Designing a nanobody against archaeal Rpo4

This site on Rpo4, a subunit of archaeal DNA-directed RNA polymerase, mixes greasy helical surfaces with acidic residues and a lysine-rich loop. Burying nonpolar surface is favorable, but pulling water away from a charge is costly unless a partner replaces it, so a binder has to balance the two.

Target sequence: MILNKKPVTLAEAREIVEKLDEAEELKHYFKRFTKLTLEQATKLKEELQNLNNAKLKEEHIVKIVDFLPKEREELNLITADANLSEEEANAILEIVKKY

Starting nanobody: AVQLQASGGGFVQPGGSLRLSCAASGFTFSGLLMGWFRQAPGKEREFVSAIDESDGSTYYADSVKGRFTISRDNSKNTVYLQMNSLRAEDTATYYCARFIWIFGFLGEVGPLALVWGQGTQVTVSS

Co-folded model of the target and the binder:
Amino acid sequence: MILNKKPVTLAEAREIVEKLDEAEELKHYFKRFTKLTLEQATKLKEELQNLNNAKLKEEHIVKIVDFLPKEREELNLITADANLSEEEANAILEIVKKY
Amino acid sequence: AVQLQASGGGFVQPGGSLRLSCAASGFTFSGLLMGWFRQAPGKEREFVSAIDESDGSTYYADSVKGRFTISRDNSKNTVYLQMNSLRAEDTATYYCARFIWIFGFLGEVGPLALVWGQGTQVTVSS
Repeated sequence: MILNKKPVTLAEAREIVEKLDEAEELKHYFKRFTKLTLEQATKLKEELQNLNNAKLKEEHIVKIVDFLPKEREELNLITADANLSEEEANAILEIVKKY
Repeated sequence: AVQLQASGGGFVQPGGSLRLSCAASGFTFSGLLMGWFRQAPGKEREFVSAIDESDGSTYYADSVKGRFTISRDNSKNTVYLQMNSLRAEDTATYYCARFIWIFGFLGEVGPLALVWGQGTQVTVSS
């Protein structure tokens, strides 16, 4: 059972918004809330996908890239429905720490 | 510049039908949707329906499921909303938009409109 909506990361959205005419409130929002560059977000997304963890769905990956959970508690909020093991969660956190 | 041209609104009796159309120009990319929002007087603008431009997936608000059908003409970058079995509560200004799904602060998935079209009035009354 997978979310049928396909959200983009904040970094991807920022790139799109920067191309819009006269969308200054949107540009300000994404400048303020996007933590990673597009290059960093793309790399992090790829690293998380490369774990090849069937429990880790696209929606989890996008949330991780957007919110950069640094601690298990933060990751648990994002991935509660995935039922990750301690080992699986630690692998994700080690990747995120690099950003 | 990107423009959205919405049309097809009008006056109709309860139980009737209308077909809205929205034509877009400009860029496209993976994850981009085209769809409809509506706003009744004194209410917040609400999502109605959308279609994903890349894979054709459709989305409907619960209030319109089974009555409204969204479709796309692949050759014209035009989206249609067939509205059947109209009710008084469907009365609103309908806006088409190009938008993306994003996660909000609380982790919810929601639409973020990138481009809005001009509204078209739909009035359902006896």

Every structure and outcome here is a computed prediction, with no experimental confirmation. Residues are numbered sequentially along each chain, not by an antibody scheme. All mutations are in the nanobody, and each round builds on the best design so far. The starting design has no reliably predicted position on the target.

1. G31P+F103Y, in CDR1 and CDR3 respectively, is expected to hurt. Proline restricts a flexible backbone and tyrosine adds a hydroxyl to an aromatic ring, but neither version docks convincingly, so contacts cannot explain the loss.

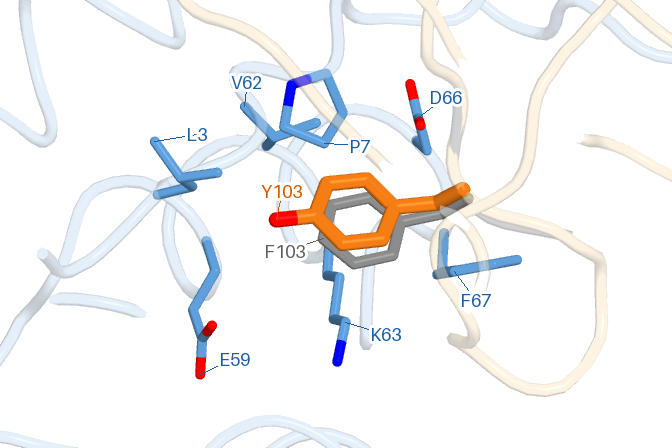
F103Y near target P7, E59, K63 and F67, with the old side chain in gray, the new one in orange and target residues in blue. These views use one predicted model apiece and draw its polar contacts as dashes; the text counts only contacts that most of the models share.

2. F29L+D55W+F103V+G107Q gives weaker predicted binding. Across the three CDRs, two aromatic rings become smaller aliphatic groups, an acid becomes a bulky indole and a glycine gains a polar side chain. The placement stays uncertain, and no single mutation can be blamed.

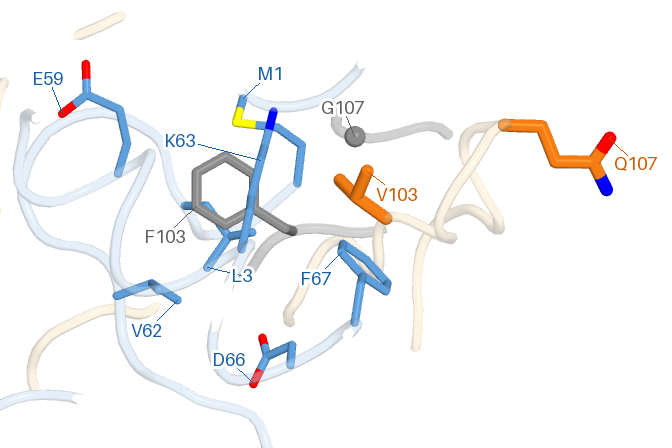
F103V and G107Q with target E59, V62, K63 and F67.

3. With L33W+F99L, predicted binding is weaker. The pair adds aromatic bulk to CDR1 and removes some from the start of CDR3, without producing a well-defined interface.

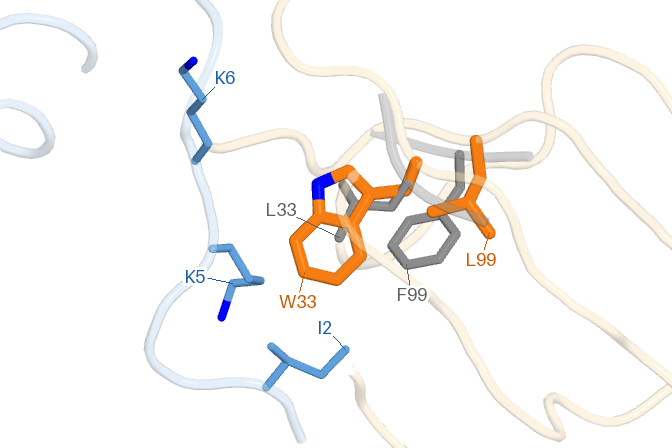
L33W and F99L with target I2, K5 and K6.

4. I100T+F103D is expected to hurt. Two hydrophobic CDR3 residues turn polar, one of them charged. That could remove surface worth burying, though there are no dependable contacts to support the idea.

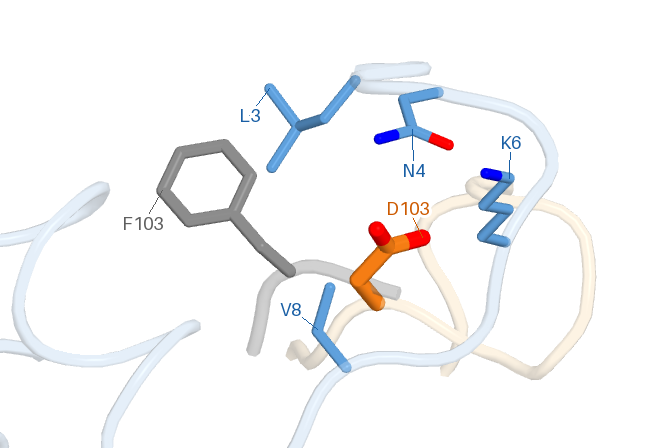
F103D near target L3, N4, K6 and V8, with the old binder laid onto the new pose.

5. G107D alone weakens predicted binding. Aspartate both adds a charge to CDR3 and narrows its backbone options, and the modelled complex is too uncertain to say which matters.

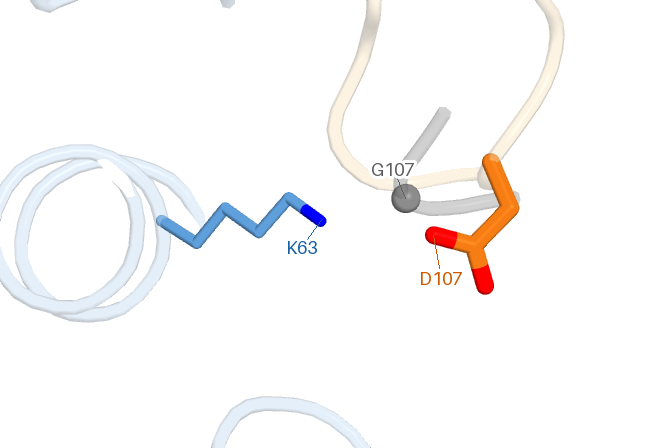
G107D beside target K63.

6. F29Y+F103Y+L106S+V109G leaves predicted binding essentially unchanged. All four reduce hydrophobic character, and the nanobody still lacks a clear placement. Their effects may be small or may cancel, and none is kept.

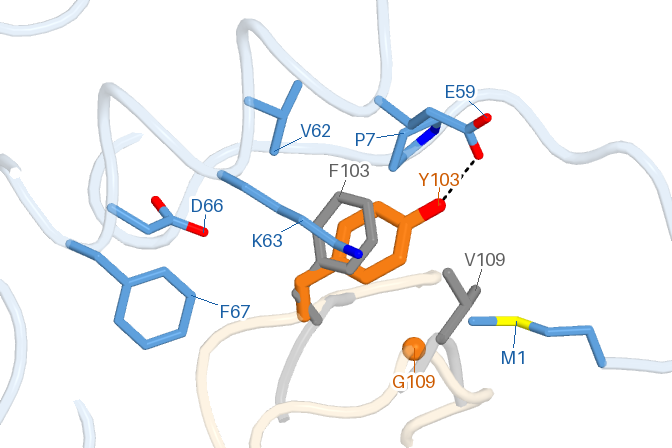
F103Y and V109G with target P7, E59, K63 and F67.

7. For I102E+L114I, predicted binding comes out weaker. CDR3 trades a nonpolar residue for an acid and a leucine for its beta-branched isomer. There is no trustworthy interface from which to read a cause.

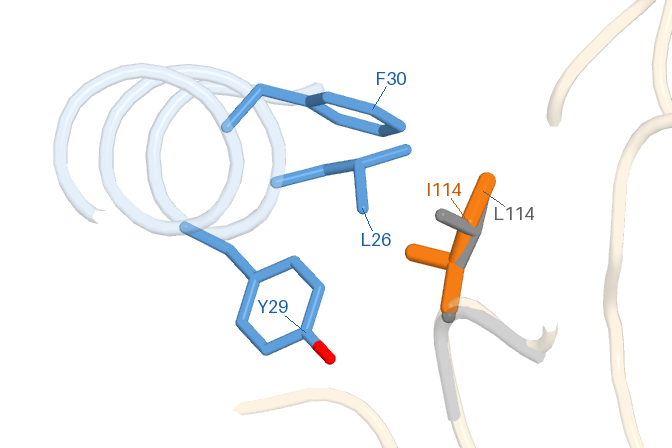
L114I near target L26, Y29 and F30, with the old binder overlaid on the new pose.

8. F27W+W101S is expected to hurt. It enlarges a CDR1 ring and cuts a CDR3 indole down to a serine. Losing so much side chain is a plausible cost, but the mutations come together and the docking remains unresolved.

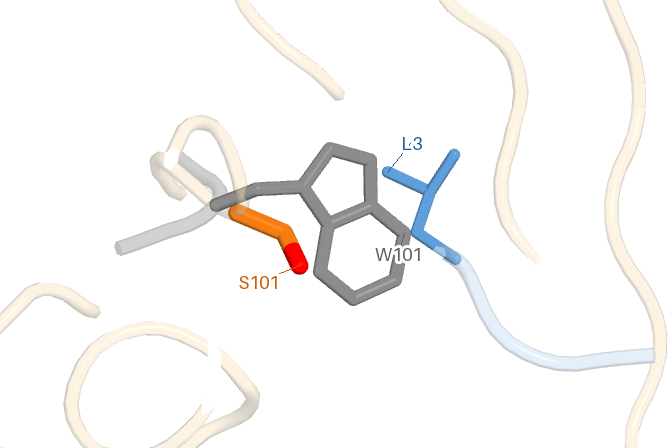
W101S near target L3, with the old binder overlaid on the new pose.

9. F103W by itself makes predicted binding weaker. This isolates a preference for phenylalanine over the larger ring in the starting design, although no reliable contacts show why.

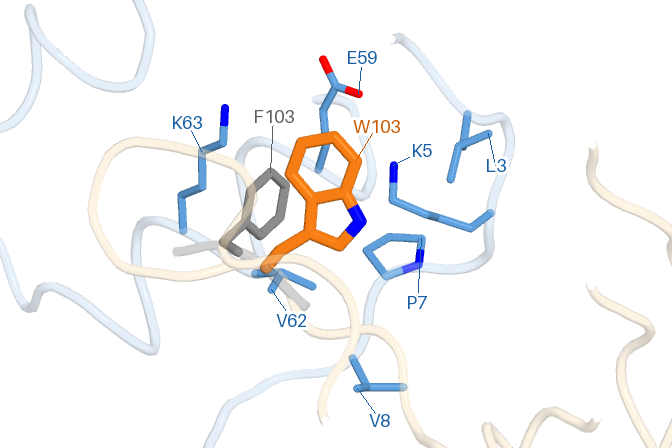
F103W among target P7, E59, V62 and K63.

10. The combination F27Y+F105L+L112W+L114F is expected to hurt. CDR3 loses one aromatic residue and gains two near its end, while CDR1 gains a hydroxyl. The binding mode stays undefined.

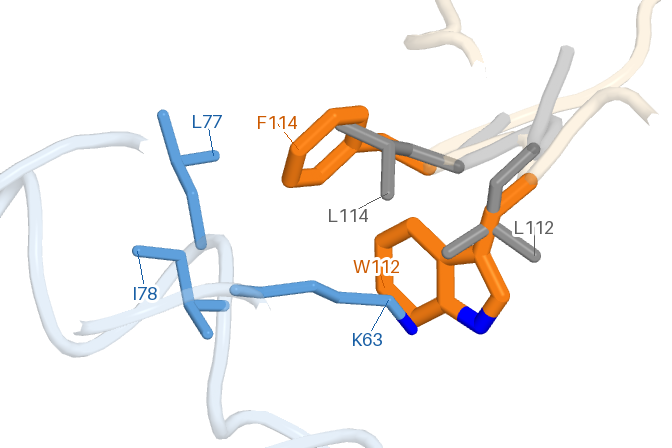
L114F and L112W near target K63, L77 and I78, with the old binder laid onto the new pose.

11. F103L+G107Y yields weaker predicted binding. Removing one CDR3 ring and adding another four residues along gives no interpretable interface. The starting sequence is still the best design so far.

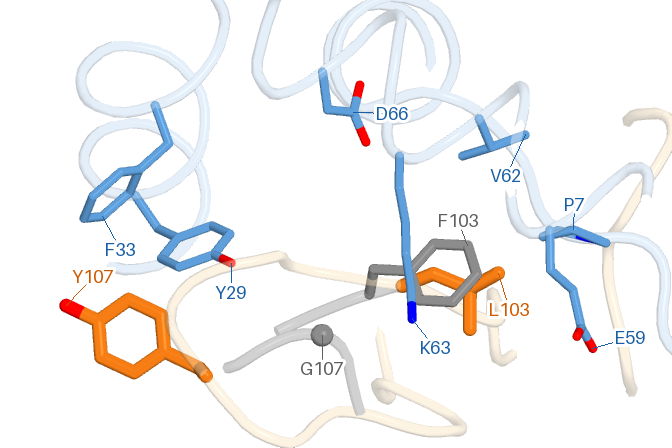
F103L and G107Y with target P7, Y29, E59 and K63.

12. L33W+M34I+G104L+V109Y is expected to help, and the nanobody now takes a credible position on the target. In CDR3, L104 lies against target Y29, offering a nonpolar side chain where glycine has none, and Y109 rests on target K5 and P7. A ring suits that spot, since proline and the stem of lysine both present hydrocarbon surface. In CDR1, W33 and I34 make no consistent contact with the target. The credit cannot be divided, and all four mutations carry forward.

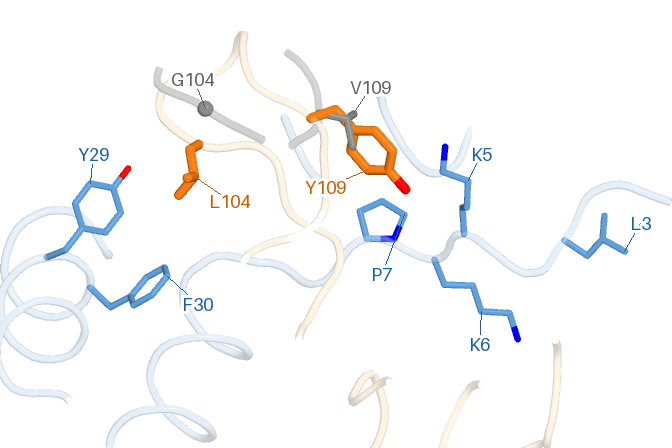
V109Y and G104L with target K5, P7, Y29 and F30.

13. After W33A+L104G+F105N+A113P, predicted binding is weaker. Beforehand, binder L104 sits against target Y29, F105 grazes the same ring, A113 just reaches target L26, and W33 has no lasting contact. Afterwards the placement is uncertain again. Losing the L104 side chain is a reasonable suspect, but any of the four could contribute, and the round 12 design stays.

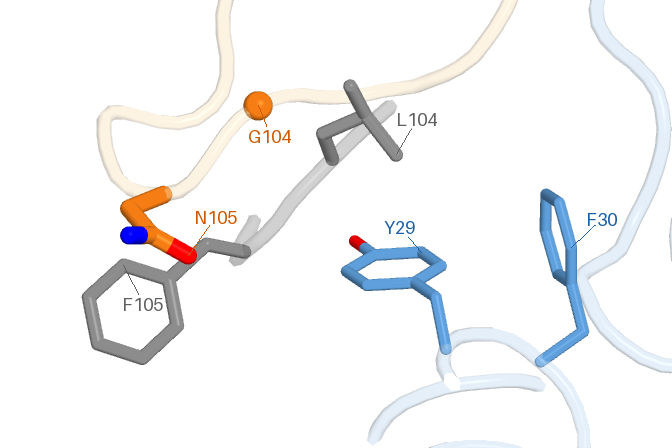
F105N and L104G beside target Y29 and F30.

14. G31P+F105N gives stronger predicted binding. Where binder G31 only brushes target V8, the proline ring nestles against V8 and I16, a nonpolar match that may also steady CDR1. In CDR3, the glancing contact of F105 with target Y29 becomes a hydrogen bond from N105. Both mutations are kept. Each also appears in a losing combination (rounds 1 and 13), so a group's result is a poor guide to its individual members.

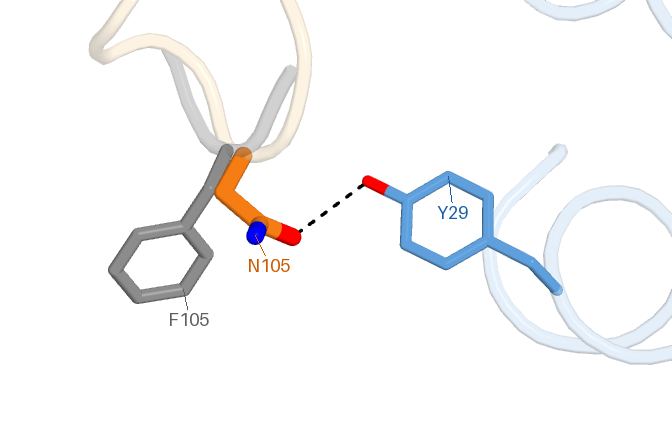
F105N beside target Y29.

15. N105R+L114F is expected to hurt badly. Before the change, binder N105 hydrogen-bonds to target Y29, and L114 lightly touches target I16, V17, L20 and L26. After it, the complex loses its defined arrangement. Long, charged arginine may be unable to reproduce the asparagine's bond, or a rigid ring may crowd the hydrophobic patch. This round cannot separate the two, and both are dropped.

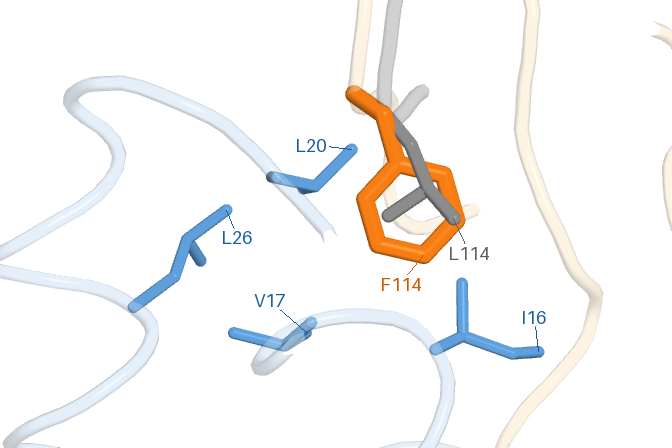
L114F among target I16, V17, L20 and L26.

16. With Y109P alone, predicted binding is far stronger. The tyrosine lies on target K5 and P7 and hydrogen-bonds to the K5 backbone. Proline keeps both packing contacts and bonds to K5 through its own backbone. More changes elsewhere: binder W33 gains a hydrogen bond to the target K5 backbone, and D52 and D55 in CDR2 form salt bridges with target K6, while binder I100 and I102 lose their packing against target V8. A likely reading is that the compact, constrained proline lets the nanobody settle differently against the lysine-rich loop, bringing existing partners into reach. The mutation is kept.

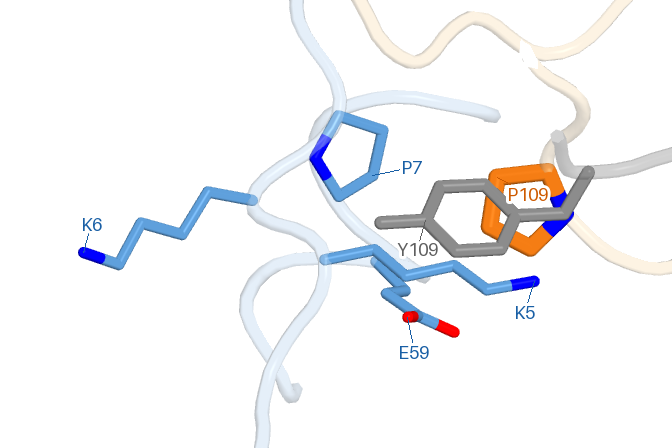
Y109P with target K5, K6, P7 and E59.

17. L106W is expected to hurt. At this CDR3 position, both residues contact target F67, L77 and I78 and make a backbone hydrogen bond to target K63, so the contacts do not explain the difference. Leucine may simply fit this nonpolar patch better than a broad indole, and it stays.

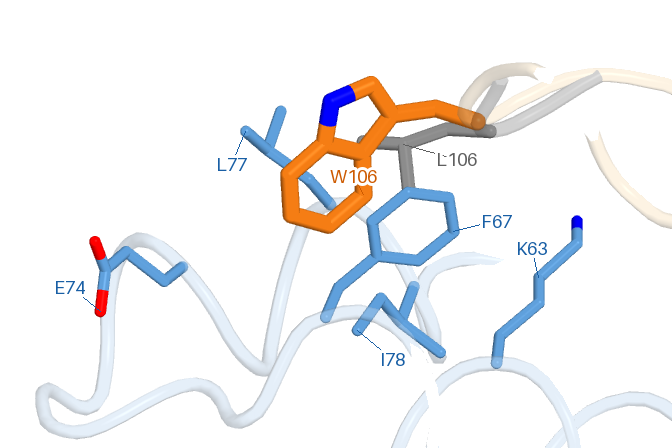
L106W with target K63, F67, L77 and I78.

The best design overall comes from round 16. It carries G31P+L33W+M34I+G104L+F105N+V109P relative to the start, with far stronger predicted binding and a confidently modelled interface.

Final nanobody: AVQLQASGGGFVQPGGSLRLSCAASGFTFSPLWIGWFRQAPGKEREFVSAIDESDGSTYYADSVKGRFTISRDNSKNTVYLQMNSLRAEDTATYYCARFIWIFLNLGEPGPLALVWGQGTQVTVSS

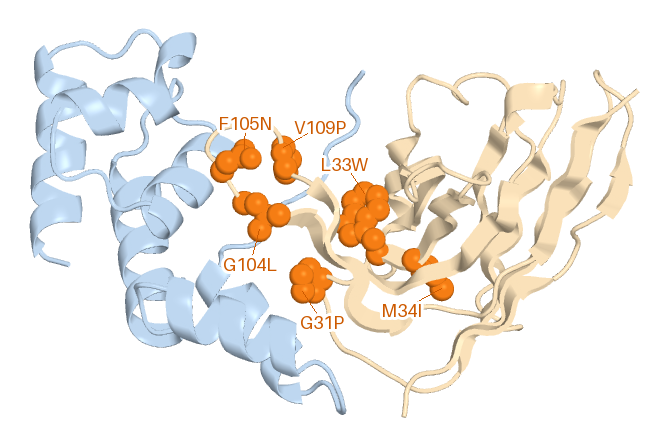
The whole final complex, with the target in pale blue, the binder in pale orange and side chains that differ from the start as orange spheres.

At the target's N-terminal loop, the predictions favor rings for packing and acids for charge pairing. Binder W33, Y59, W101 and P109 gather around target K5, with both tryptophans bonding to its backbone, and W101 also pairs backbone to backbone with target V8. Target K6 takes salt bridges from binder D52 and D55 and a hydrogen bond from S57. Proline at 109 has the clearest support, since its gain comes from a single mutation.

On the helices, the predictions favor well-fitted hydrophobic side chains. Binder F29, P31 and I100 cover target I16, while I102, L104, L112 and L114 spread over target L20, L26, Y29 and F30. Binder F103 lies among target P7, E59, V62, K63 and F67, and L106 meets target F67, L77 and I78. The backbones of binder L106 and G107 both hydrogen-bond to target K63. Binder E108 sits near the like charge of target E59, a possible liability that remains untested.

The predictions disfavor tryptophan at 103 or 106 and aspartate at 107, each tried alone, though the 103 and 107 results come from the starting design. Polar replacements at 100 to 102, arginine at 105 and phenylalanine at 114 are suspect too, but appear only in combinations. Overall, the modelled site prefers snug nonpolar packing and paired charges to extra bulk.